# Nanobody changes at the surface of Cas2

The target is the CRISPR-associated endoribonuclease Cas2 from Pseudomonadota.

Target sequence: MKWIIAYDIADKKRLTRAHRYLRNIAIPLQNSTFLFSGSLKALETHFAVLTANLNAKEDDVRAYPLYGKLYNLGQRALPEGILLIDFPETHLARLPENP

Starting nanobody, numbered sequentially rather than by an antibody scheme: QVQLVESGGGLVQAGGSLRLSCAASGLTFSTYTMAWFRRAPGKEREFVAAILGSTGITYYADSVKGRFTISRDHAKNTVSLQMNSLRPEDTAVYYCAALRLSLTNRFYLEDEYAYWGQGTRVTVSA

Modelled complex:
């Protein structure tokens, strides 16, 4: 199963620690957004570690299940690490230019 | 249709114990973070305890740590709150709640919860 992890962390120290942790378990998609591949059990375990030292009043970390296909509609290529993971039901499609 | 029904409230003397239960229909507890909240007379609803859906990892408000235990029974699709060493300040209506289908570090905020029971009254006398 795939998950989108998004965060808004107010303090620089907490942000750096959270970002470092997330880079070890997930693929960066864009600013403050990661793609996690794993079970709900694995995600819950990582969330407990990730949020243990956060300030719940100032910091917001969320994960949403990703169902269906991922579309890349921009000019920028997806991070190369995405191509090395099992990415079921995901297509690297771009909208065609009109004739 | 999701329904959450609390039971087990009542009158108990300080120092006593009580066990609350929450039965669910229309959802499976193994996929939801479940929580207990309470509302004391004249106060806003406050977080008591939560249990994560898959791992069963638990969290507690500081005021109840070491005295209350949240648990779940997957076969009965129930979540329970064992309350020991009860104090008069634990007097409240206790509510069972289920989080939206997502994870958040803000599980202590009532606005994050999609489904609520009607509540069960607990009174702790001196």
């Amino acid at each position: 199963m795939k998950w989108i992890i998004a965060y808004d962390i107010a303090d620089k120290k907490r942000l750096t620690r959270a970002h470092r942790y997330l880079r070890n378990i997930a693929i960066p998609l864009q600013n403050s957004t990661f793609l996690f591949s794993g079970s709900l059990k694995a995600l819950e375990t990582h969330f407990a570690v990730l949020t243990a030292n956060l300030n719940a009043k100032e910091d917001d970390v969320r994960a949403y299940p990703l169902y269906g296909k991922l579309y890349n509609l921009g000019q920028r290529a997806l991070p190369e690490g995405i191509l090395l993971i099992d990415f079921p039901e995901t297509h690297l499609a771009r909208l065609p230019e009109n004739p | 249709q999701v329904q959450l029904v609390e039971s087990g409230g009542g009158l108990v003397q300080a120092g006593g114990s009580l066990r609350l239960s929450c039965a669910a229909s229309g959802l499976t507890f193994s996929t939801y973070t479940m929580a207990w909240f309470r509302r004391a007379p004249g106060k806003e609803r406050e977080f008591v305890a939560a249990i994560l859906g898959s791992t069963g990892i638990t969290y507690y408000a500081d005021s109840v740590k070491g005295r209350f235990t949240i648990s779940r029974d997957h076969a009965k699709n129930t979540v329970s709150l064992q309350m020991n060493s009860l104090r008069p300040e634990d007097t409240a209506v206790y509510y069972c709640a289920a989080l939206r289908l997502s994870l958040t570090n803000r599980f202590y905020l009532e606005d994050e919860y999609a489904y609520w029971g009607q509540g069960t009254r607990v009174t702790v006398s001196a």

All structures here are computer models, and every effect on binding is predicted from them, not measured.

## Asn105→Pro

What happens when proline replaces Asn105 in the nanobody's CDR3 loop?

The predicted effect is strongly negative, so the starting sequence remains the parent, the best design so far. Asn105 rests against target Thr51, and its side chain hydrogen-bonds to the backbone of target Asp59 and Val61. Its own backbone also pairs with that of Val61, a strand residue. With proline, the model finds no reliable placement for the nanobody. A likely reason is that proline has neither a side-chain amide nor a backbone NH to offer the strand.

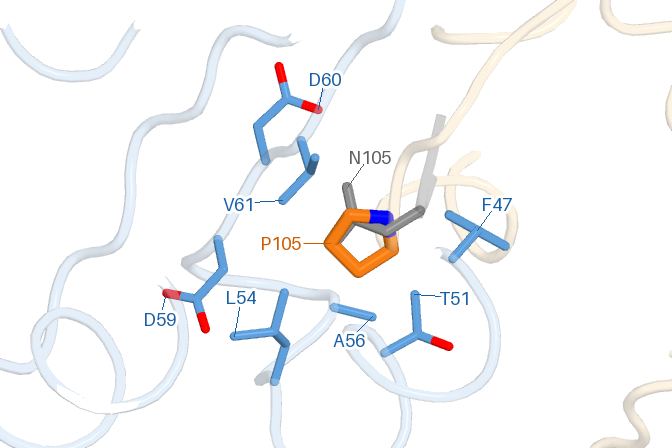
Asn105→Pro, with the old side chain in gray, the new one in orange, and target residues including Thr51, Asp59 and Val61 in blue. The close-ups each come from a single predicted structure, whose polar contacts are dashed; some don't hold up in repeat predictions, and the text doesn't count them.

## Arg106→Asn

How does the design fare with asparagine at the next CDR3 position, Arg106?

It takes a large predicted loss, and the change is dropped. Arg106 forms a salt bridge with target Asp60 and hydrogen-bonds to the backbone of target Ala56, Lys57 and Asp59. The asparagine design has no dependable pose to inspect, but a short, neutral side chain probably cannot serve both the acid and the loop beside it.

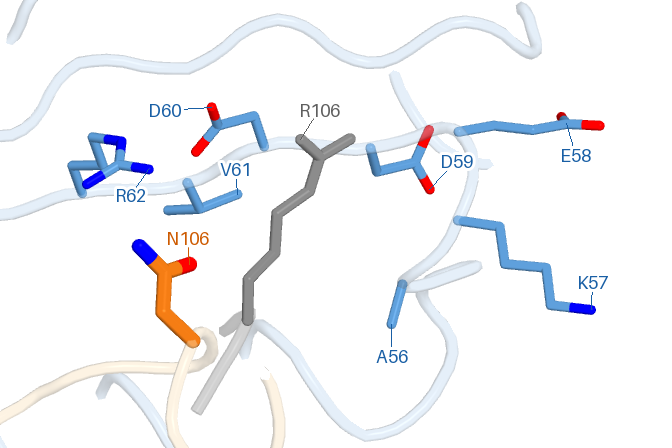
Arg106→Asn laid onto the parent's pose, near target Ala56, Lys57, Asp59 and Asp60.

## Thr55→Ser

In CDR2, Thr55→Ser removes a methyl group and keeps the hydroxyl. What is the effect?

This is a predicted gain, and Ser55 joins the parent. Thr55 lies against Lys41 and Glu44 on the target helix, bonding to Glu44 through both backbone and side chain. Serine keeps these Glu44 interactions and gives up the packing on Lys41. The hydroxyl seems to be the useful part, and it may settle beside the carboxylate more easily without the methyl.

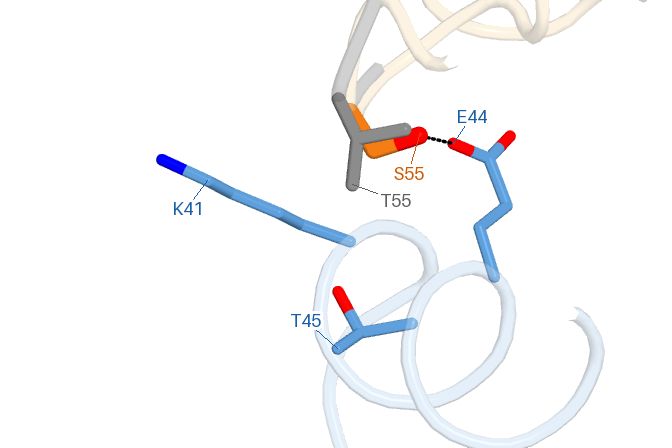
Thr55→Ser beside target Lys41, Glu44 and Thr45.

## Ile57→Asn

What follows if Ile57, also in CDR2, becomes a polar asparagine?

A large predicted loss follows, and isoleucine stays. In the parent, Ile57 only grazes target Glu44, Thr45 and Ala48, yet the changed nanobody cannot be placed with confidence. Such light contacts do not explain the result. Isoleucine might support the shape of CDR2 or provide a nonpolar cover for the helix.

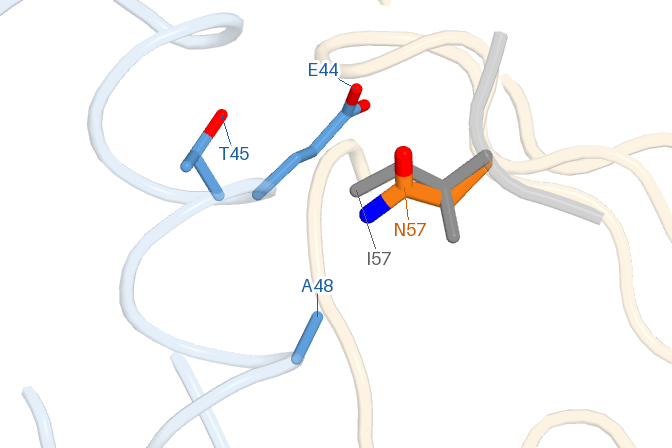
Ile57→Asn superimposed on the parent's pose, with target Glu44, Thr45 and Ala48.

## Leu103→Phe

How does an aromatic ring compare with a branched chain when CDR3 residue Leu103 becomes phenylalanine?

The predicted effect is strongly negative, leaving the parent unchanged. Leu103 nestles against Leu43, Glu44 and Phe47 of the target helix while its backbone pairs with target Ala63. Phenylalanine keeps all of these except Leu43, and nanobody Thr104 picks up a contact with target Arg62. The flat ring probably fits this site less well than leucine does.

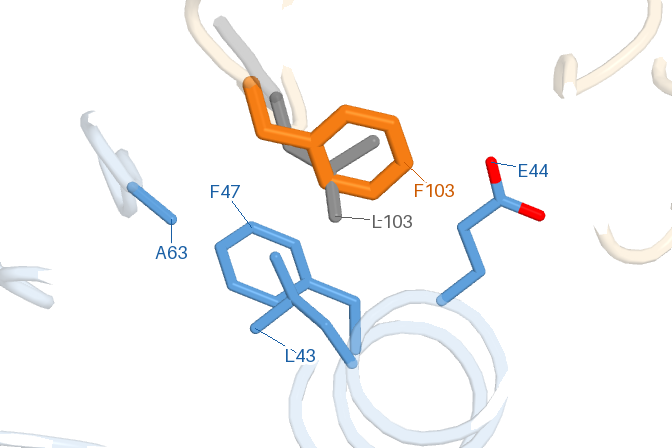
Leu103→Phe among target Leu43, Glu44, Phe47 and Ala63.

## Leu52→Phe

What does the same exchange do in CDR2, as Leu52→Phe?

Here the predicted effect is positive, and the parent now carries Phe52 along with Ser55. Both leucine and phenylalanine lean on target Glu44, so no new partner accounts for the gain. The broader ring may cover the carbon portion of the glutamate side chain more fully.

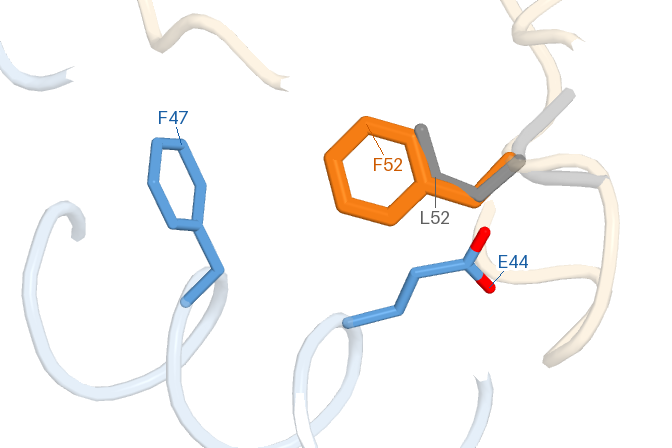
Leu52→Phe next to target Glu44 and Phe47.

## Asn105→Tyr

Suppose nanobody Asn105 becomes the much larger tyrosine. How does the design compare?

It shows a predicted loss and is set aside. Tyrosine keeps the Thr51 contact and the backbone pairing with target Val61, and spreads over target Phe47, Leu54, Asn55, Ala56, Asp59, Asp60 and Val61. It also bonds to the Leu54 backbone, while nanobody Phe52 reaches target Phe47. However, asparagine's side-chain bonds to Asp59 and Val61 disappear, as does the bond from nanobody Arg106 to target Lys57. Wider contact apparently does not repay the loss of these specific bonds.

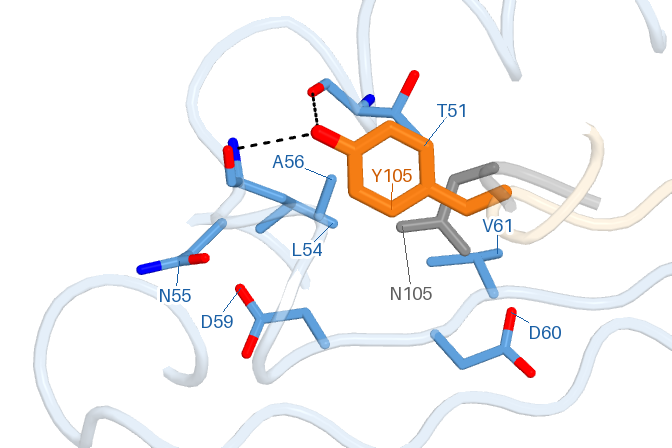
Asn105→Tyr with target Thr51, Leu54, Asn55, Ala56, Asp59, Asp60 and Val61.

## Ser55→Asn

What comes of trading a hydroxyl for an amide in CDR2, with Ser55→Asn?

The result is a large predicted loss, so serine is kept. Ser55 holds target Glu44 through its backbone and hydroxyl, whereas the asparagine design yields no trustworthy pose. Asparagine can donate hydrogen bonds too, but its donor lies farther from the backbone, perhaps too far for this close approach.

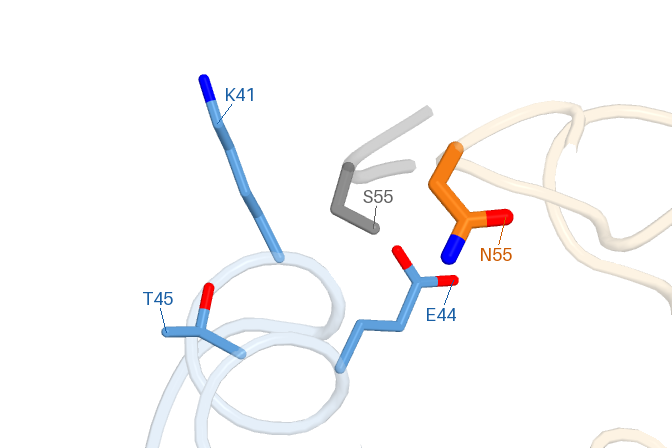
Ser55→Asn near target Lys41, Glu44 and Thr45.

## Asn105→His

Histidine, like asparagine, can donate and accept hydrogen bonds. What does Asn105→His do in CDR3?

Its predicted effect is strongly negative, and the parent stands. Histidine retains the contact with target Thr51, the bond to the Asp59 backbone and the backbone pairing with Val61, but loses the side-chain bond to Val61. Nanobody Arg106 also ends up near target Arg62, another positive charge. The missing bond and this repulsion may both contribute.

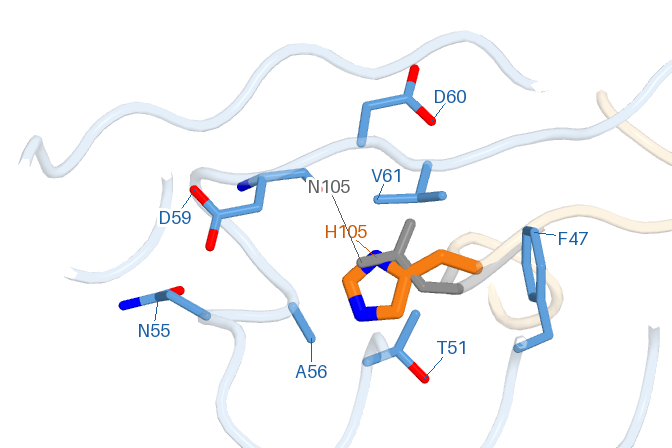
Asn105→His and target residues including Thr51, Asp59 and Val61.

## Asn105→Asp

What if nanobody position 105 keeps its shape but takes on a charge, through Asn105→Asp?

The predicted loss is large, and Asn105 remains. Aspartate still touches target Thr51 and bonds with Val61, but it loses the Asp59 bond and places a negative charge against target Asp60. Nanobody Arg106 also lets go of the target Lys57 backbone. No replacement tried here reproduces asparagine's side-chain bonds to both Asp59 and Val61, which suggests that this bridge is what the site favors.

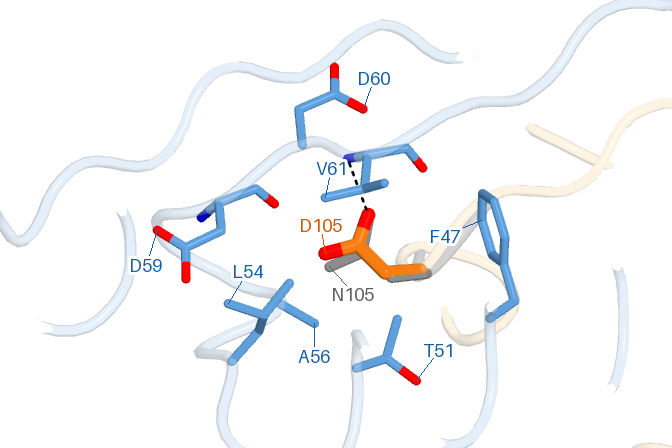
Asn105→Asp facing target Thr51, Asp59, Asp60 and Val61.

## Phe52→His

How does a smaller, polar ring perform in CDR2 when Phe52 becomes histidine?

It brings a large predicted loss and is not carried forward. Phe52 lies against target Glu44, but with histidine the placement of the nanobody becomes uncertain. Although histidine might look like a partner for glutamate, it is mostly uncharged at neutral pH. Since leucine also supports a defined pose, nonpolar surface seems to matter more here than simply having a ring.

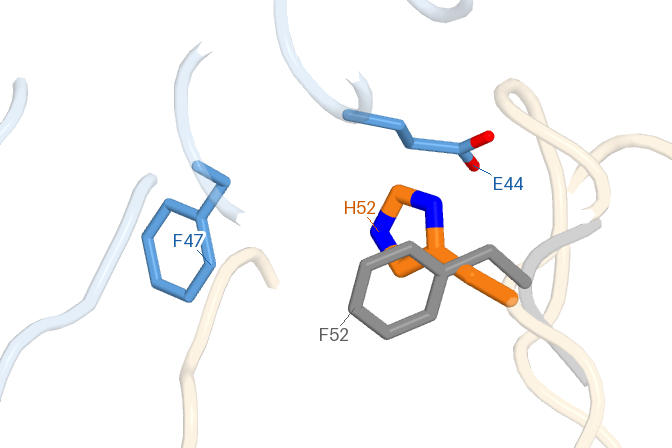
Phe52→His overlaid on the parent's pose, beside target Glu44 and Phe47.

## Ser102→Met

What is the effect of lengthening CDR3 residue Ser102 to methionine?

The change gives a predicted gain, so Met102 enters the parent alongside Phe52 and Ser55. Serine only brushes target Ala63. Methionine reaches Arg62 and Tyr64 on the target strand, and neighboring nanobody Leu101 now meets target Pro65. Alternate side chains on a strand point the same way, so the arginine's carbon stem and the tyrosine ring plausibly form a bed for a long, flexible, nonpolar chain.

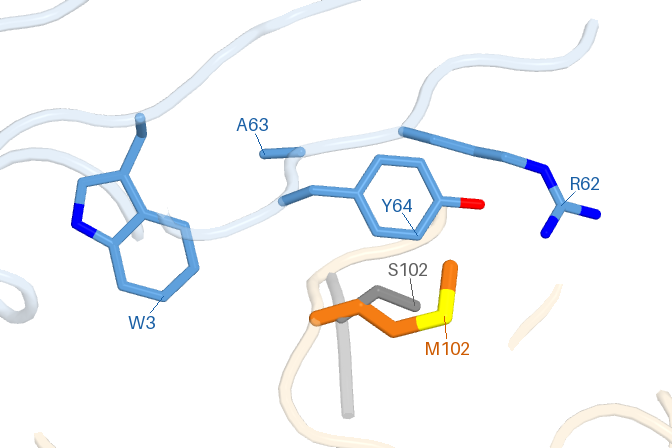
Ser102→Met with target Trp3, Arg62, Ala63 and Tyr64.

## Leu103→Trp

With Met102 in place, what happens when its neighbor Leu103 becomes tryptophan?

The predicted effect is strongly negative, and leucine is retained. Leu103 fits against target Leu43, Glu44 and Phe47 while pairing with the Ala63 backbone. No convincing pose emerges for tryptophan, so its contacts are unknown. As with phenylalanine, a rigid ring may be the wrong shape for the space between helix and strand.

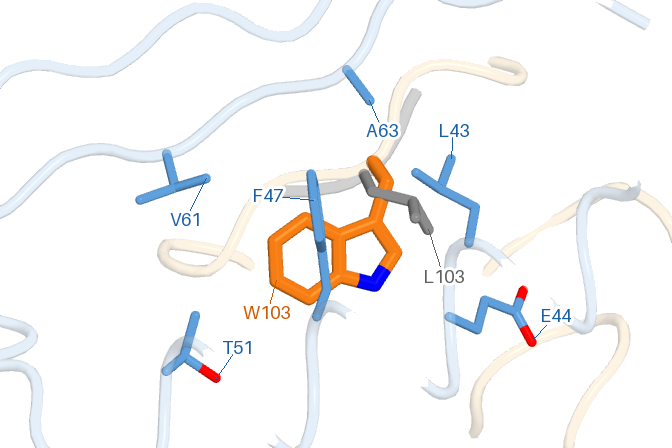
Leu103→Trp near target Leu43, Glu44, Phe47, Thr51, Val61 and Ala63.

## Leu103→His

And how does the more compact ring of Leu103→His compare with the parent?

This design also takes a large predicted loss and is discarded. Histidine keeps leucine's partners and the Ala63 backbone bond, and adds target Trp3 and Leu40, while nanobody Leu101 slips away from target Pro65. Burying a polar ring among mostly hydrophobic residues probably costs more than the added contacts return.

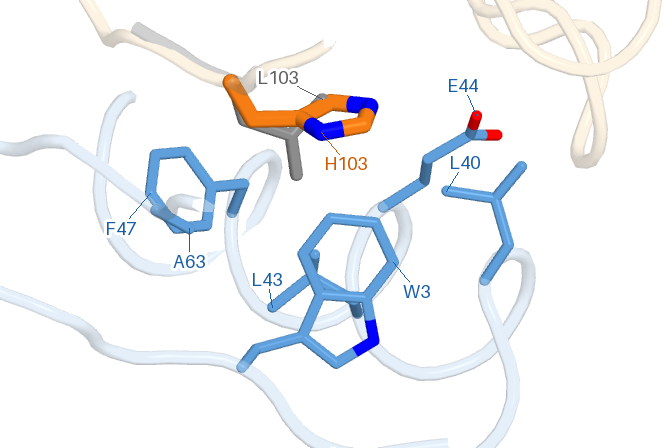
Leu103→His amid target Trp3, Leu40, Leu43, Glu44, Phe47 and Ala63.

## Leu103→Met

What about an unbranched, nonpolar chain at the same nanobody position, Leu103→Met?

The predicted effect is negative, though less so than for the rings, and the parent keeps Leu103. Methionine preserves leucine's contacts and adds target Leu40, and nanobody Asn105 gains a contact with target Leu54. Nanobody Leu101 again loses target Pro65. A flexible chain may adapt better than a ring, but leucine's compact branch appears to be the closest fit.

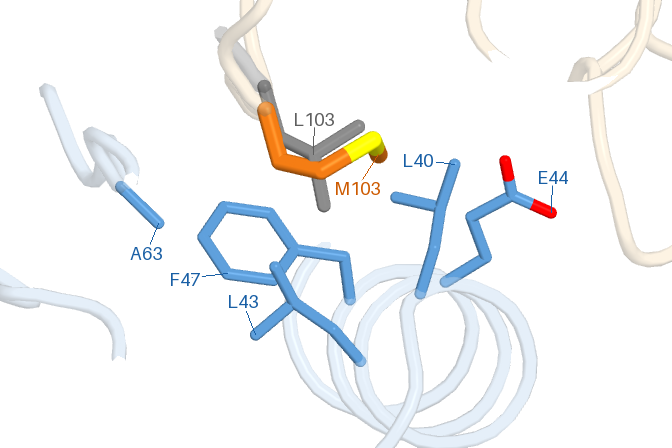
Leu103→Met against target Leu40, Leu43, Glu44, Phe47 and Ala63.

## Arg106→Asn on the current parent

The parent now has Phe52, Ser55 and Met102. What does Arg106→Asn do in this setting?

Once more the predicted loss is large, and arginine stays. This time there is a pose to read: asparagine hydrogen-bonds to target Asp60, which nanobody Asn105 now touches as well. The salt bridge and the bonds to the backbone of target Ala56, Lys57 and Asp59 are gone. A neutral bond to Asp60 seems a poor substitute for that network.

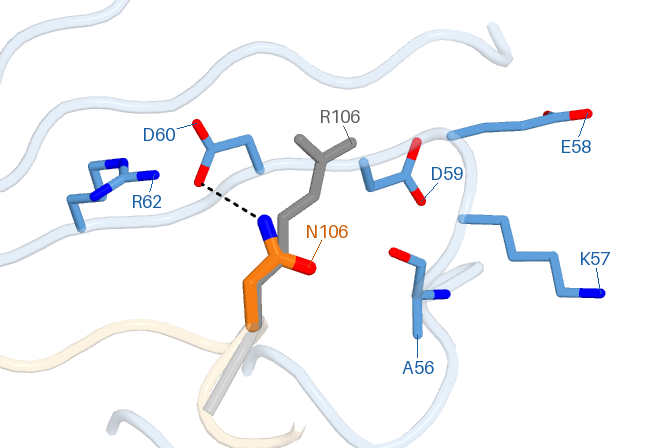
Arg106→Asn with target Ala56, Lys57, Glu58, Asp59, Asp60 and Arg62.

## Arg106→Ser

How does the design respond when nanobody Arg106 becomes serine instead?

There is a predicted loss, so the parent is unchanged. Serine hardly reaches target Asp60 and makes none of arginine's bonds to the adjoining loop. Both replacements point to a need for length and positive charge. The contacts do not explain why serine's loss is milder than asparagine's.

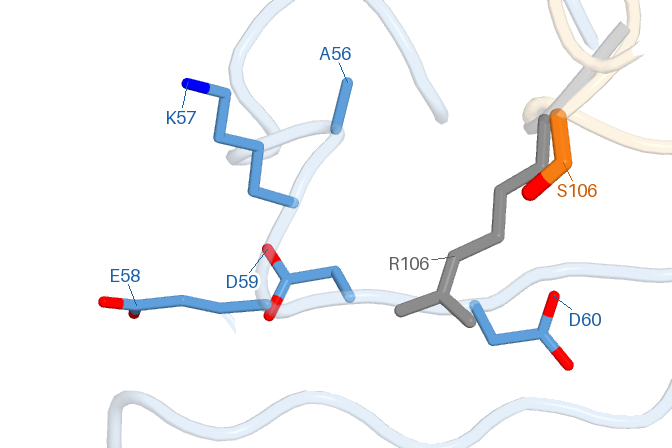
Arg106→Ser beside the target stretch from Ala56 to Asp60.

## Phe52→Tyr

What does adding a hydroxyl to the ring in CDR2 do, as Phe52→Tyr?

The predicted effect is about neutral, and Phe52 stays in the parent. Tyrosine sits on target Glu44 just as phenylalanine does, and its hydroxyl makes no new bond to the target. The six-membered carbon ring they share, absent from leucine and histidine, is probably the useful feature.

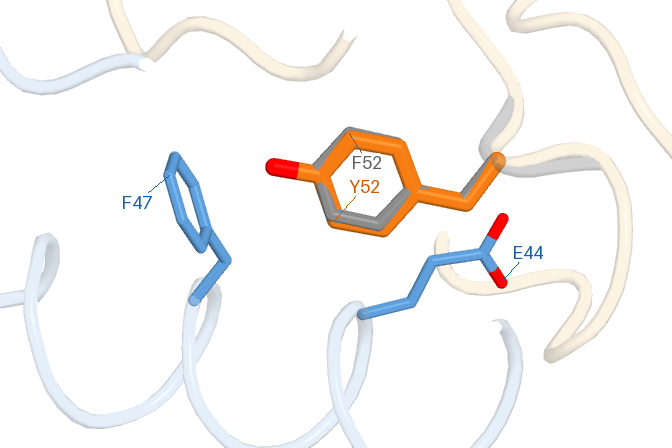
Phe52→Tyr alongside target Glu44 and Phe47.

## Ser55→Arg

What happens when Ser55→Arg puts a long, positive side chain in CDR2?

The design suffers a large predicted loss, and serine is kept. Ser55 bonds closely to target Glu44, while the arginine design has no well-defined pose. Arginine could in principle pair with that glutamate, but it may be too bulky and could be repelled by target Lys41. Taken with threonine and asparagine, it suggests that this position prefers a small hydroxyl side chain.

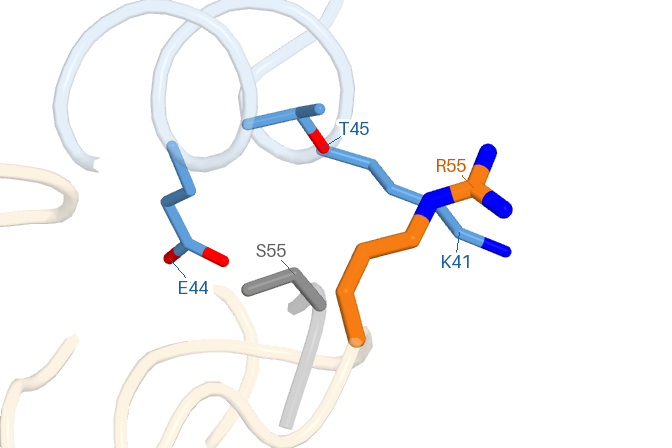
Ser55→Arg placed on the parent's pose, near target Lys41, Glu44 and Thr45.

## Leu52→Phe + Thr55→Ser + Ser102→Met

The best design overall carries Leu52→Phe + Thr55→Ser + Ser102→Met. It shows a large predicted gain over the starting nanobody, and its interface is modelled with confidence.

Its sequence: QVQLVESGGGLVQAGGSLRLSCAASGLTFSTYTMAWFRRAPGKEREFVAAIFGSSGITYYADSVKGRFTISRDHAKNTVSLQMNSLRPEDTAVYYCAALRLMLTNRFYLEDEYAYWGQGTRVTVSA

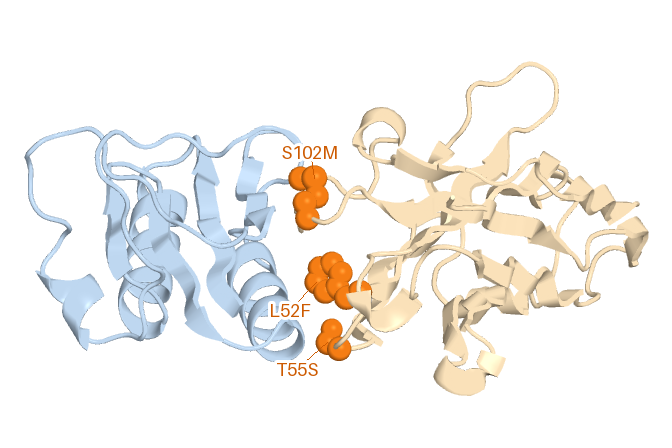
The whole complex, with Cas2 in pale blue, the nanobody in pale orange, and the side chains of Phe52, Ser55 and Met102 as orange spheres.

## What Cas2 wants from a binder

On the target helix, the predictions favor a CDR2 that closes around Glu44. The backbones of nanobody Gly53, Ser54 and Ser55 bond to this glutamate, helped by a small hydroxyl side chain at 55 and a phenylalanine or tyrosine ring at 52. Isoleucine at 57, which rests on target Ala48 in the best design, is preferred to asparagine.

Along the target strand, they favor a CDR3 that pairs backbone to backbone with Val61 and Ala63. Nanobody position 102 benefits from a long nonpolar chain over target Arg62 and Tyr64, and 103 does best with leucine against target Leu43 and Phe47. Position 105 calls for asparagine to bridge the backbones of target Asp59 and Val61, and 106 for arginine to hold target Asp60 and the loop before it. Nanobody Tyr108 bonds to target Ala56 and nanobody Glu112 forms a salt bridge with target Arg62, though neither is varied here.

The predictions argue against histidine at nanobody position 52, larger side chains at 55, rings at 103, proline, an acid or a ring at 105, and short neutral residues at 106. Touching more of Cas2 is not enough: the favored designs improve the fit while leaving the hydrogen bonds to Glu44, the strand and its neighboring loop intact.